User: How can a small protein grip a surface that mixes greasy side chains, acidic groups and exposed strand backbone? The target is an SseB N-terminal domain-containing protein from Acinetobacter, and the binder has 90 residues.

Target: MSNPHLDALFQQAAENPENTPEFLKQLLLSDIYCLGLAQANGRIQFRMLQTEHGEQAIPFFLSSETIRADLGAGEPYMSMPARKLLEMTQGAILVLNPTSSYSKEFSADEIEFLLQAEFA

Starting binder: MSKERIELPLKVGNNSVFVIVEYDKEKDEWEPKLIFVFYQGPLKLLRSSSDDDEKAKLPIPEKYKAKIIGDELYLYDKNGNVVAKKKLNQ

The predicted pose of the binder on its target:
């Protein structure tokens, strides 16, 4: 359980955009959960989703309980720092909490900005 | 050297939108740098990692464009309609 406060911050940002900076700051300091398995060679095999335009997207979640509840107890997942996920997926699309009441797509431009930005 | 940055929270219908505007010293003007959009409502994720899951399609969140005219930020939908505006001085 990496950061139970983070789910509340995400909901607060989704409901009121004035809360977006605090969510992003805490996201970048937190571990998150992505679908897939670490392979023997040290690579990570991400499970991908496809957008309606045929683009590949990488789902991630703020808690493992969401994965178990929405995808099933057998869904393989792993945790990592959110910053590491962003660094590994530059040029891709990420989708946060796609099965939840609130979700957010992160475009390649948003990923690049977040890696360069300083949130105090 | 800190960059000058303005953060503009906006509501467009049910969408929570957060725009970051930064000062461009070379142009001596403010420019929109990023538009964060939070999608309300679940995106449906397919079950388990079977091959059928790769055919799932996520709904596409609304995309916006921003432009600064005078001292105001204008937000446009994909069809070019103005859906919000807000003064930079907040």
């Amino acid at each position: 359980m990496s950061n139970p406060h983070l789910d509340a911050l995400f909901q607060q940002a989704a409901e009121n955009p004035e809360n977006t900076p605090e969510f992003l700051k805490q996201l970048l300091l937190s571990d998150i959960y992505c679908l897939g398995l670490a392979q023997a060679n040290g690579r990570i095999q991400f499970r991908m989703l496809q957008t309606e335009h045929g683009e590949q997207a990488i789902p991630f979640f703020l808690s493992s309980e969401t994965i178990r509840a929405d995808l099933g107890a057998g869904e393989p997942y792993m945790s990592m720092p959110a910053r590491k996920l962003l660094e590994m997926t530059q040029g891709a699309i990420l989708v946060l909490n796609p099965t939840s009441s609130y979700s957010k797509e992160f475009s390649a431009d948003e990923i690049e900005f977040l890696l360069q930005a300083e949130f105090a | 050297m800190s960059k000058e940055r303005i953060e503009l929270p906006l509501k467009v219908g049910n969408n929570s939108v957060f725009v970051i505007v930064e000062y461009d010293k070379e142009k001596d003007e403010w420019e929109p740098k990023l538009i964060f959009v939070f999608y309300q409502g679940p995106l449906k994720l397919l079950r388990s990692s079977s091959d059928d899951d790769e055919k799932a399609k996520l709904p596409i969140p609304e995309k916006y464009k921003a432009k600064i005219i005078g001292d105001e930020l204008y937000l446009y939908d994909k069809n070019g309609n103005v859906v919000a505006k807000k003064k930079l001085n907040q």

Expert: It has to repay the cost of displacing water, by fitting nonpolar surfaces together and finding partners for buried polar groups. All structures and binding effects here come from computer models, not measurements.

User: The first mutant carries Arg5Tyr and Phe38Arg. Binder Arg5 grazes target Glu118, while Phe38 nestles among target Phe10, Ala13, Ala14, Thr20, Phe23 and Lys104. What happens?

Expert: It is predicted to bind far worse than the start, with no reliable placement on the target. Putting a charge in that largely nonpolar pocket is a likely cause, though the edits are not separated.

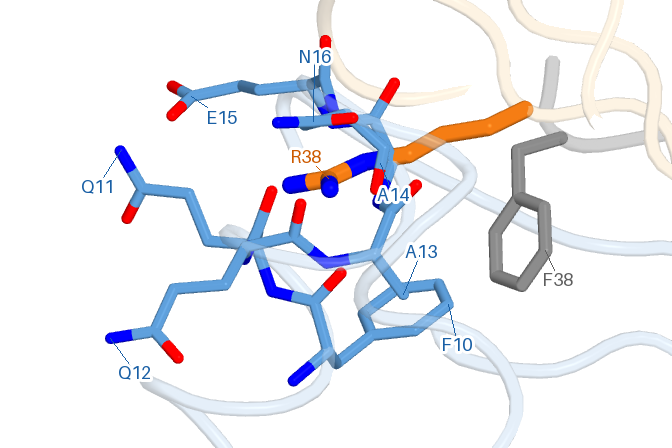
Phe38Arg, laid onto the earlier pose near target Phe10, Ala13 and Ala14, with the old side chain gray, the new one orange and target residues blue. Each close-up shows one of several predicted models, with close polar atoms joined by dashes; the text goes by what most predictions agree on, which may be fewer bonds.

User: What about Arg5Lys, Phe36Tyr and Ile60Leu? Besides Arg5's slight contact, Phe36 rests on target Leu24, Lys104, Glu110 and Leu114, and Ile60 on target Glu52 and His53.

Expert: Predicted affinity falls, and the binding geometry is uncertain. The added hydroxyl may be awkward to bury beside the target's leucines.

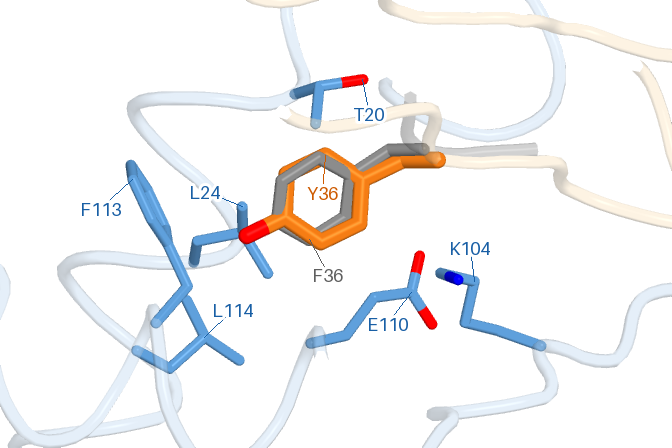
Phe36Tyr with target Leu24, Lys104, Glu110 and Leu114.

User: And Gly41Leu with Leu43His? These loop residues make backbone hydrogen bonds to target Ser101 and Pro98, respectively, and Leu43 also leans on that proline.

Expert: Predicted affinity is about unchanged, so the start remains the current lead. Leu41 keeps its bond and reaches target Ser103, while His43 has no lasting contact. Gain and loss may cancel.

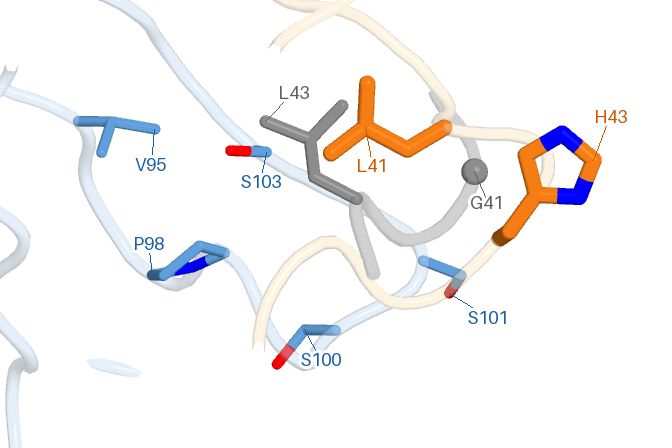
Gly41Leu and Leu43His with target Pro98, Ser101 and Ser103.

User: Next come Lys11Pro and Pro42Ala. Lys11 touches target Pro17, and Pro42 skims the target loop from Pro98 to Ser101.

Expert: This mutant is predicted to bind worse, and its position is unresolved. Proline removes a backbone hydrogen-bond donor from the binder's first strand, while alanine may loosen the loop. Either could matter.

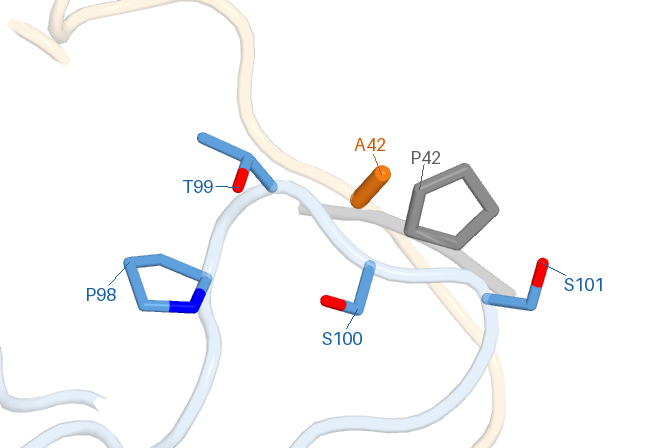
Pro42Ala with target Pro98, Thr99, Ser100 and Ser101.

User: How about Phe38Leu, in the pocket by target Phe10, plus Ser48Asp? Ser48 only brushes target Arg47, Leu71 and Glu75.

Expert: There is little change in predicted affinity, and neither edit is kept. Leu38 retains target Phe10, Ala13, Ala14 and Lys104 but loses Thr20 and Phe23, while Asp48 remains marginal. Binder Phe36 picks up target Thr20 and Phe106, perhaps compensating. A smaller nonpolar group seems tolerable here.

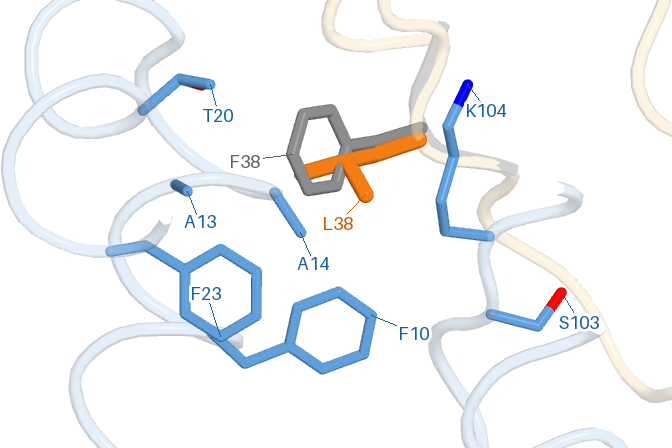
Phe38Leu with target Phe10, Ala13, Ala14, Thr20 and Phe23.

User: Take Ser16Trp and Leu46Asp. Ser16 hydrogen-bonds to the backbone of target Ala13 beside Ala14 and Pro17, and Leu46's backbone bonds to target Arg47.

Expert: Predicted affinity is lower, with no trustworthy arrangement of the complex. Tryptophan probably crowds a spot that suits a small hydroxyl, although the new charge could contribute.

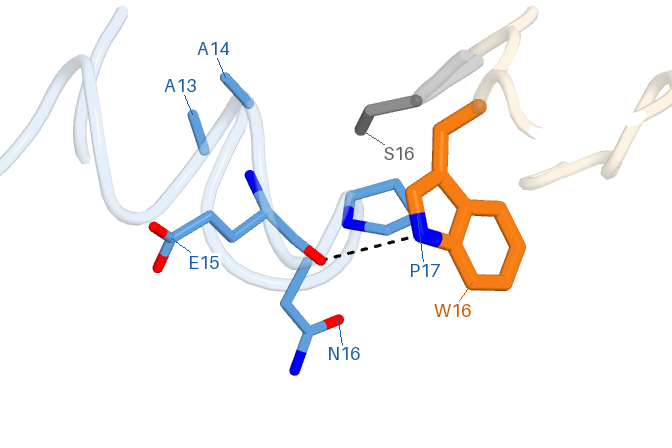
Ser16Trp with target Ala13, Ala14 and Pro17.

User: What do Glu7Asp and Lys63Arg do? Glu7 hardly reaches target Pro21, and Lys63 forms a salt bridge with target Glu105.

Expert: Predicted affinity rises, making this the current lead. Asp7 has no persistent contact, whereas Arg63 bridges target Glu55 as well as Glu105. Arginine's broad charged tip can span neighbouring carboxylates, making it the likelier contributor.

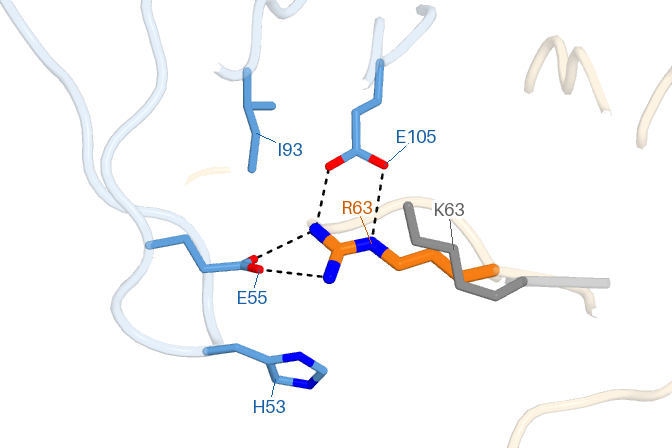
Lys63Arg with target Glu55 and Glu105.

User: Now Tyr39Leu and Leu45Phe. Tyr39 pairs backbone to backbone with target Ser103, and in this lead Leu45 just grazes target Pro98 and Thr99.

Expert: The mutant is predicted to bind better and becomes the current lead. Leu39 keeps the pairing and adds side-chain contact with Ser103. Phe45 settles against target Leu49, Leu71, Pro98 and Thr99, so its ring plausibly fills that mostly nonpolar patch more fully. Either edit may help.

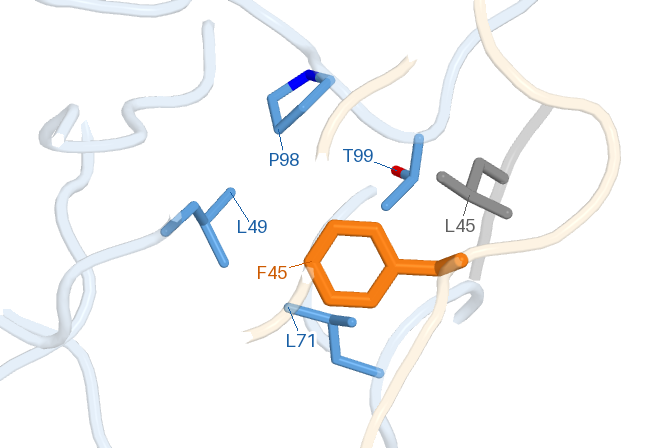
Leu45Phe with target Leu49, Leu71, Pro98 and Thr99.

User: And Arg5Gln with Phe18Ile? Arg5 now hydrogen-bonds to the backbone of target Glu118, and Phe18 lies on target Thr20 and Pro21.

Expert: Predicted affinity falls sharply, and no dependable pose emerges. Glutamine may be too short for that bond, and isoleucine lacks the flat face that sits well on proline.

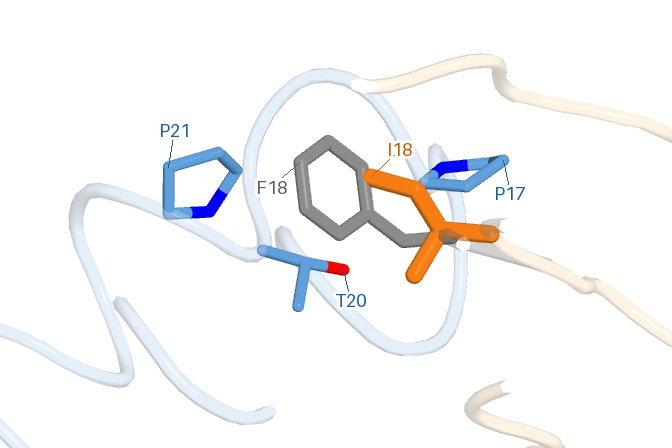
Phe18Ile with target Pro17, Thr20 and Pro21.

User: Consider Phe18Leu, Phe36Arg and Gln40Asn. Phe18 covers target Thr20 and Pro21, and Gln40 meets target Tyr102. Phe36 now sits among target Phe10, Thr20, Phe23, Leu24, Lys104 and Phe106.

Expert: It is predicted to bind much worse, and the model cannot place it confidently. Burying arginine in such greasy surroundings looks costly, but losing the ring at 18 may also count.

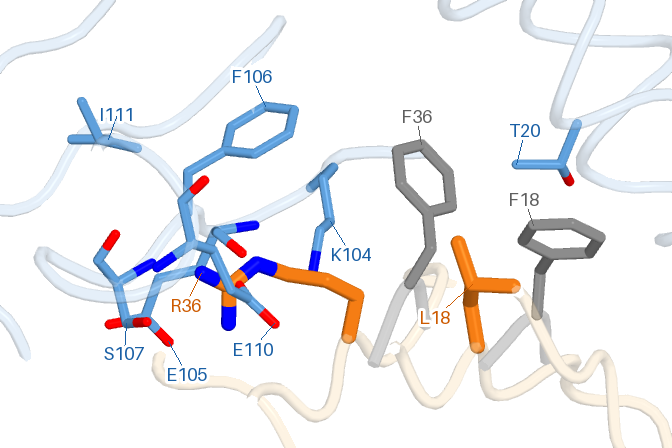
Phe36Arg and Phe18Leu, laid onto the earlier pose near target Thr20, Lys104, Phe106 and Glu110.

User: What of Lys33Val and Leu39Phe? Lys33 lies against target Phe113, and Leu39 both pairs with and presses on target Ser103.

Expert: Predicted affinity is much lower. Val33 no longer holds Phe113, and Phe39 keeps only the backbone pairing. The lost packing may be responsible, though it hardly explains so large a drop.

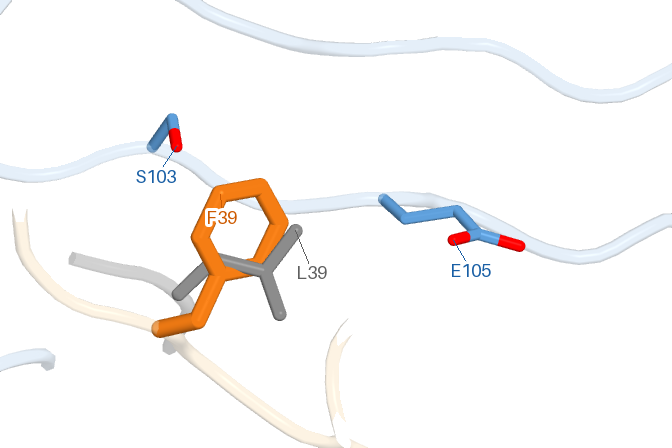
Leu39Phe with target Ser103 and Glu105.

User: Then Glu22Lys, Lys33Phe and Leu39Ile? Glu22 and Lys33 both touch target Phe113, and Leu39 sits on target Ser103.

Expert: This combination is predicted to bind worse. Phe33 retains Phe113, but Lys22 lets go, and Ile39 keeps just its backbone bond. Binder Ile35 also loses hydrogen bonds to target Lys104 and Glu110, suggesting that the strand sits less snugly.

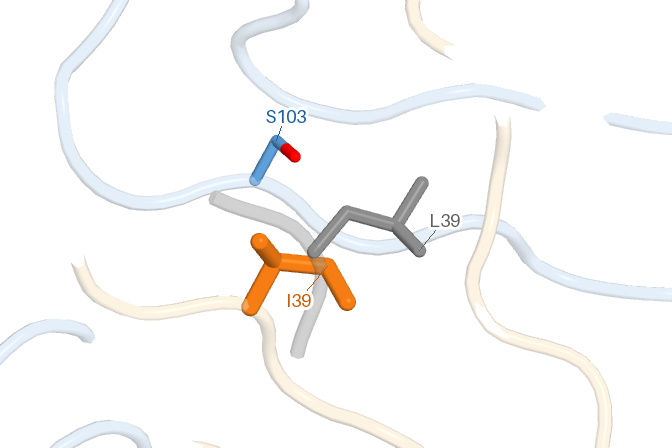
Leu39Ile with target Ser103.

User: How do Phe18Tyr, Leu34Ile and Leu39Tyr fare? The old residues contact target Thr20 and Pro21, Glu110 and Phe113, and Ser103, respectively.

Expert: Predicted affinity is higher, and this becomes the current lead. The edited positions keep those partners, while Tyr18 adds target Pro17, Ile34 adds Asp109, and the restored Tyr39 adds Lys104. Binder Phe36 gains target Glu110, Phe113 and Leu114, though some peripheral contacts disappear. Better overall seating seems likely, with no single edit earning the credit.

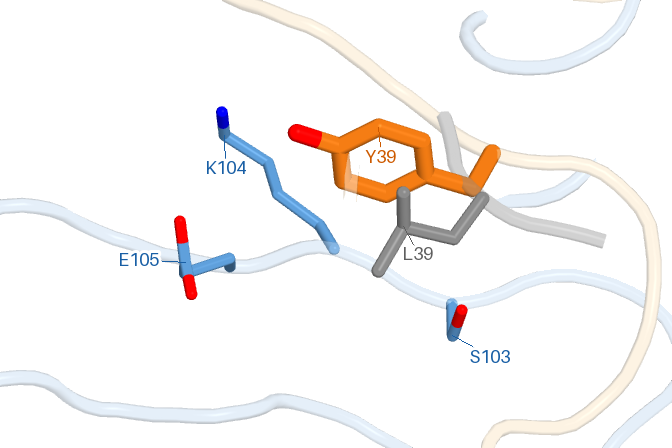
Leu39Tyr with target Ser103, Lys104 and Glu105.

User: Next are Leu10Ala, Phe38Tyr and Leu43Glu. Leu10 brushes target Pro17, Phe38 fills its pocket, and Leu43's backbone bonds to target Pro98.

Expert: Predicted affinity falls. Ala10 stays marginal, and Tyr38 hydrogen-bonds to target Thr20 but loses Phe23. Glu43 touches target Thr99, gives up the Pro98 bond and approaches target Asp70. Charge repulsion and a polar group in the pocket could both hurt.

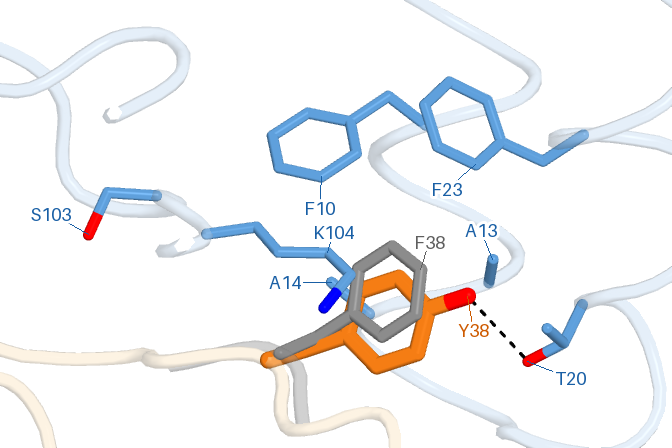
Phe38Tyr with target Phe10, Ala13, Ala14, Thr20 and Phe23.

User: What about Pro9Ala, Leu10Met and Tyr18Ile? Pro9 rests on target Pro17 and Glu18, Leu10 skims that proline, and Tyr18 spans target Pro17, Thr20 and Pro21.

Expert: The mutant is predicted to bind far worse. Ala9 and Met10 keep their predecessors' contacts, but Ile18 loses Pro17, and binder Lys33, Phe36 and Tyr39 each shed packing. Every mutant lacking a ring at 18 has a much lower predicted affinity, which suggests the ring matters, although other edits always accompany its loss.

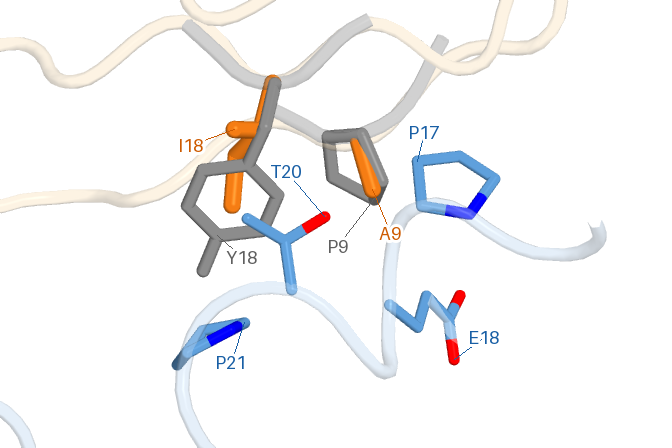
Tyr18Ile and Pro9Ala with target Pro17, Glu18, Thr20 and Pro21.

User: And Ile34Tyr with Gln40Ile? Ile34 fits against target Asp109, Glu110 and Phe113, and Gln40 against target Tyr102.

Expert: Predicted affinity falls steeply. Ile40 still meets Tyr102, but Tyr34 loses Glu110. Binder Arg5 and Lys33 also lose target Glu118 and Phe113, respectively, so the bulky ring may be levering the binder off this helix.

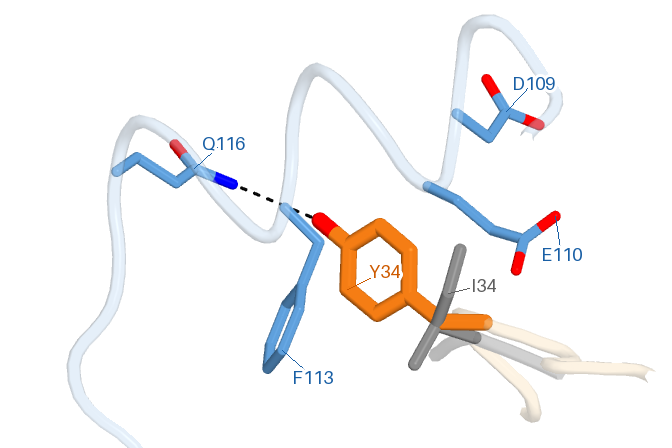
Ile34Tyr with target Asp109, Glu110 and Phe113.

User: What follows from Pro9Ala and Arg63Gln? Pro9 touches target Pro17 and Glu18, and Arg63 bridges target Glu55 and Glu105.

Expert: It is predicted to bind worse. Ala9 keeps its partners, while Gln63 finds no stable one. Losing the positive charge is the likeliest reason, consistent with the earlier gain alongside arginine, though packing also slips at binder Tyr18, Phe36 and Tyr39.

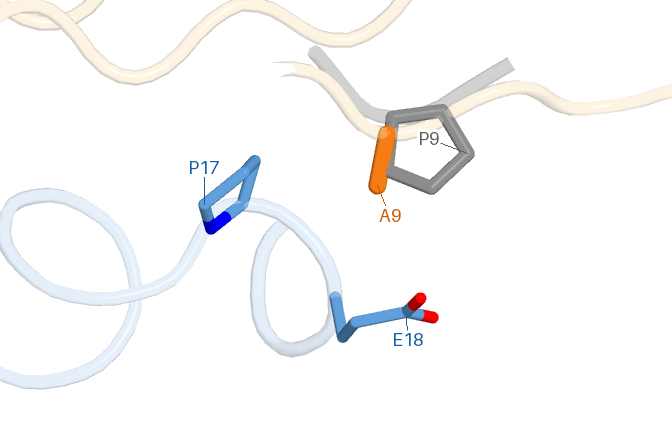
Pro9Ala with target Pro17 and Glu18.

User: Which design comes out best overall?

Expert: The current lead, which carries Glu7Asp, Phe18Tyr, Leu34Ile, Leu45Phe and Lys63Arg, with position 39 back to tyrosine. It is predicted to bind far better than the start, with a confidently modelled interface.

Final binder: MSKERIDLPLKVGNNSVYVIVEYDKEKDEWEPKIIFVFYQGPLKFLRSSSDDDEKAKLPIPERYKAKIIGDELYLYDKNGNVVAKKKLNQ

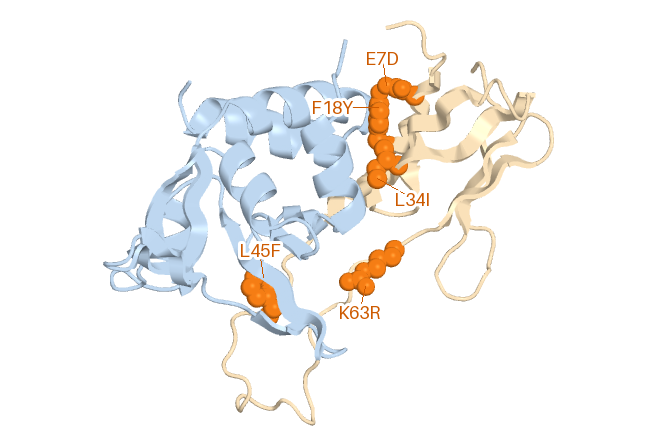
The whole final complex, with the target pale blue, the binder pale orange and side chains that differ from the start as orange spheres.

User: So what does this target want from a binder?

Expert: The predictions favor a strand and loop whose backbone, at binder positions 37, 39, 41 and 43, hydrogen-bonds along target Lys104, Ser103, Ser101 and Pro98. Nonpolar side chains anchor that strand: Phe36 by target Leu24 and Leu114, and Phe38 by target Phe10 and Phe23, where leucine also seems tolerated.

Around this core, they favor an aromatic ring at 18 over target Pro17 and Pro21, a compact aliphatic group at 34 beside target Phe113, and phenylalanine at 45 near target Leu49. Tyrosine or leucine suits 39, a small serine suits 16, and arginine suits both 63, facing target Glu55 and Glu105, and 5, near target Glu118.

They disfavor charges or hydroxyls at 36 and 38, bulky rings at 16 and 34, proline at 11, an acid at 43, and removing the ring at 18 or the charge at 63. Because every mutant combines edits, each preference remains an inference.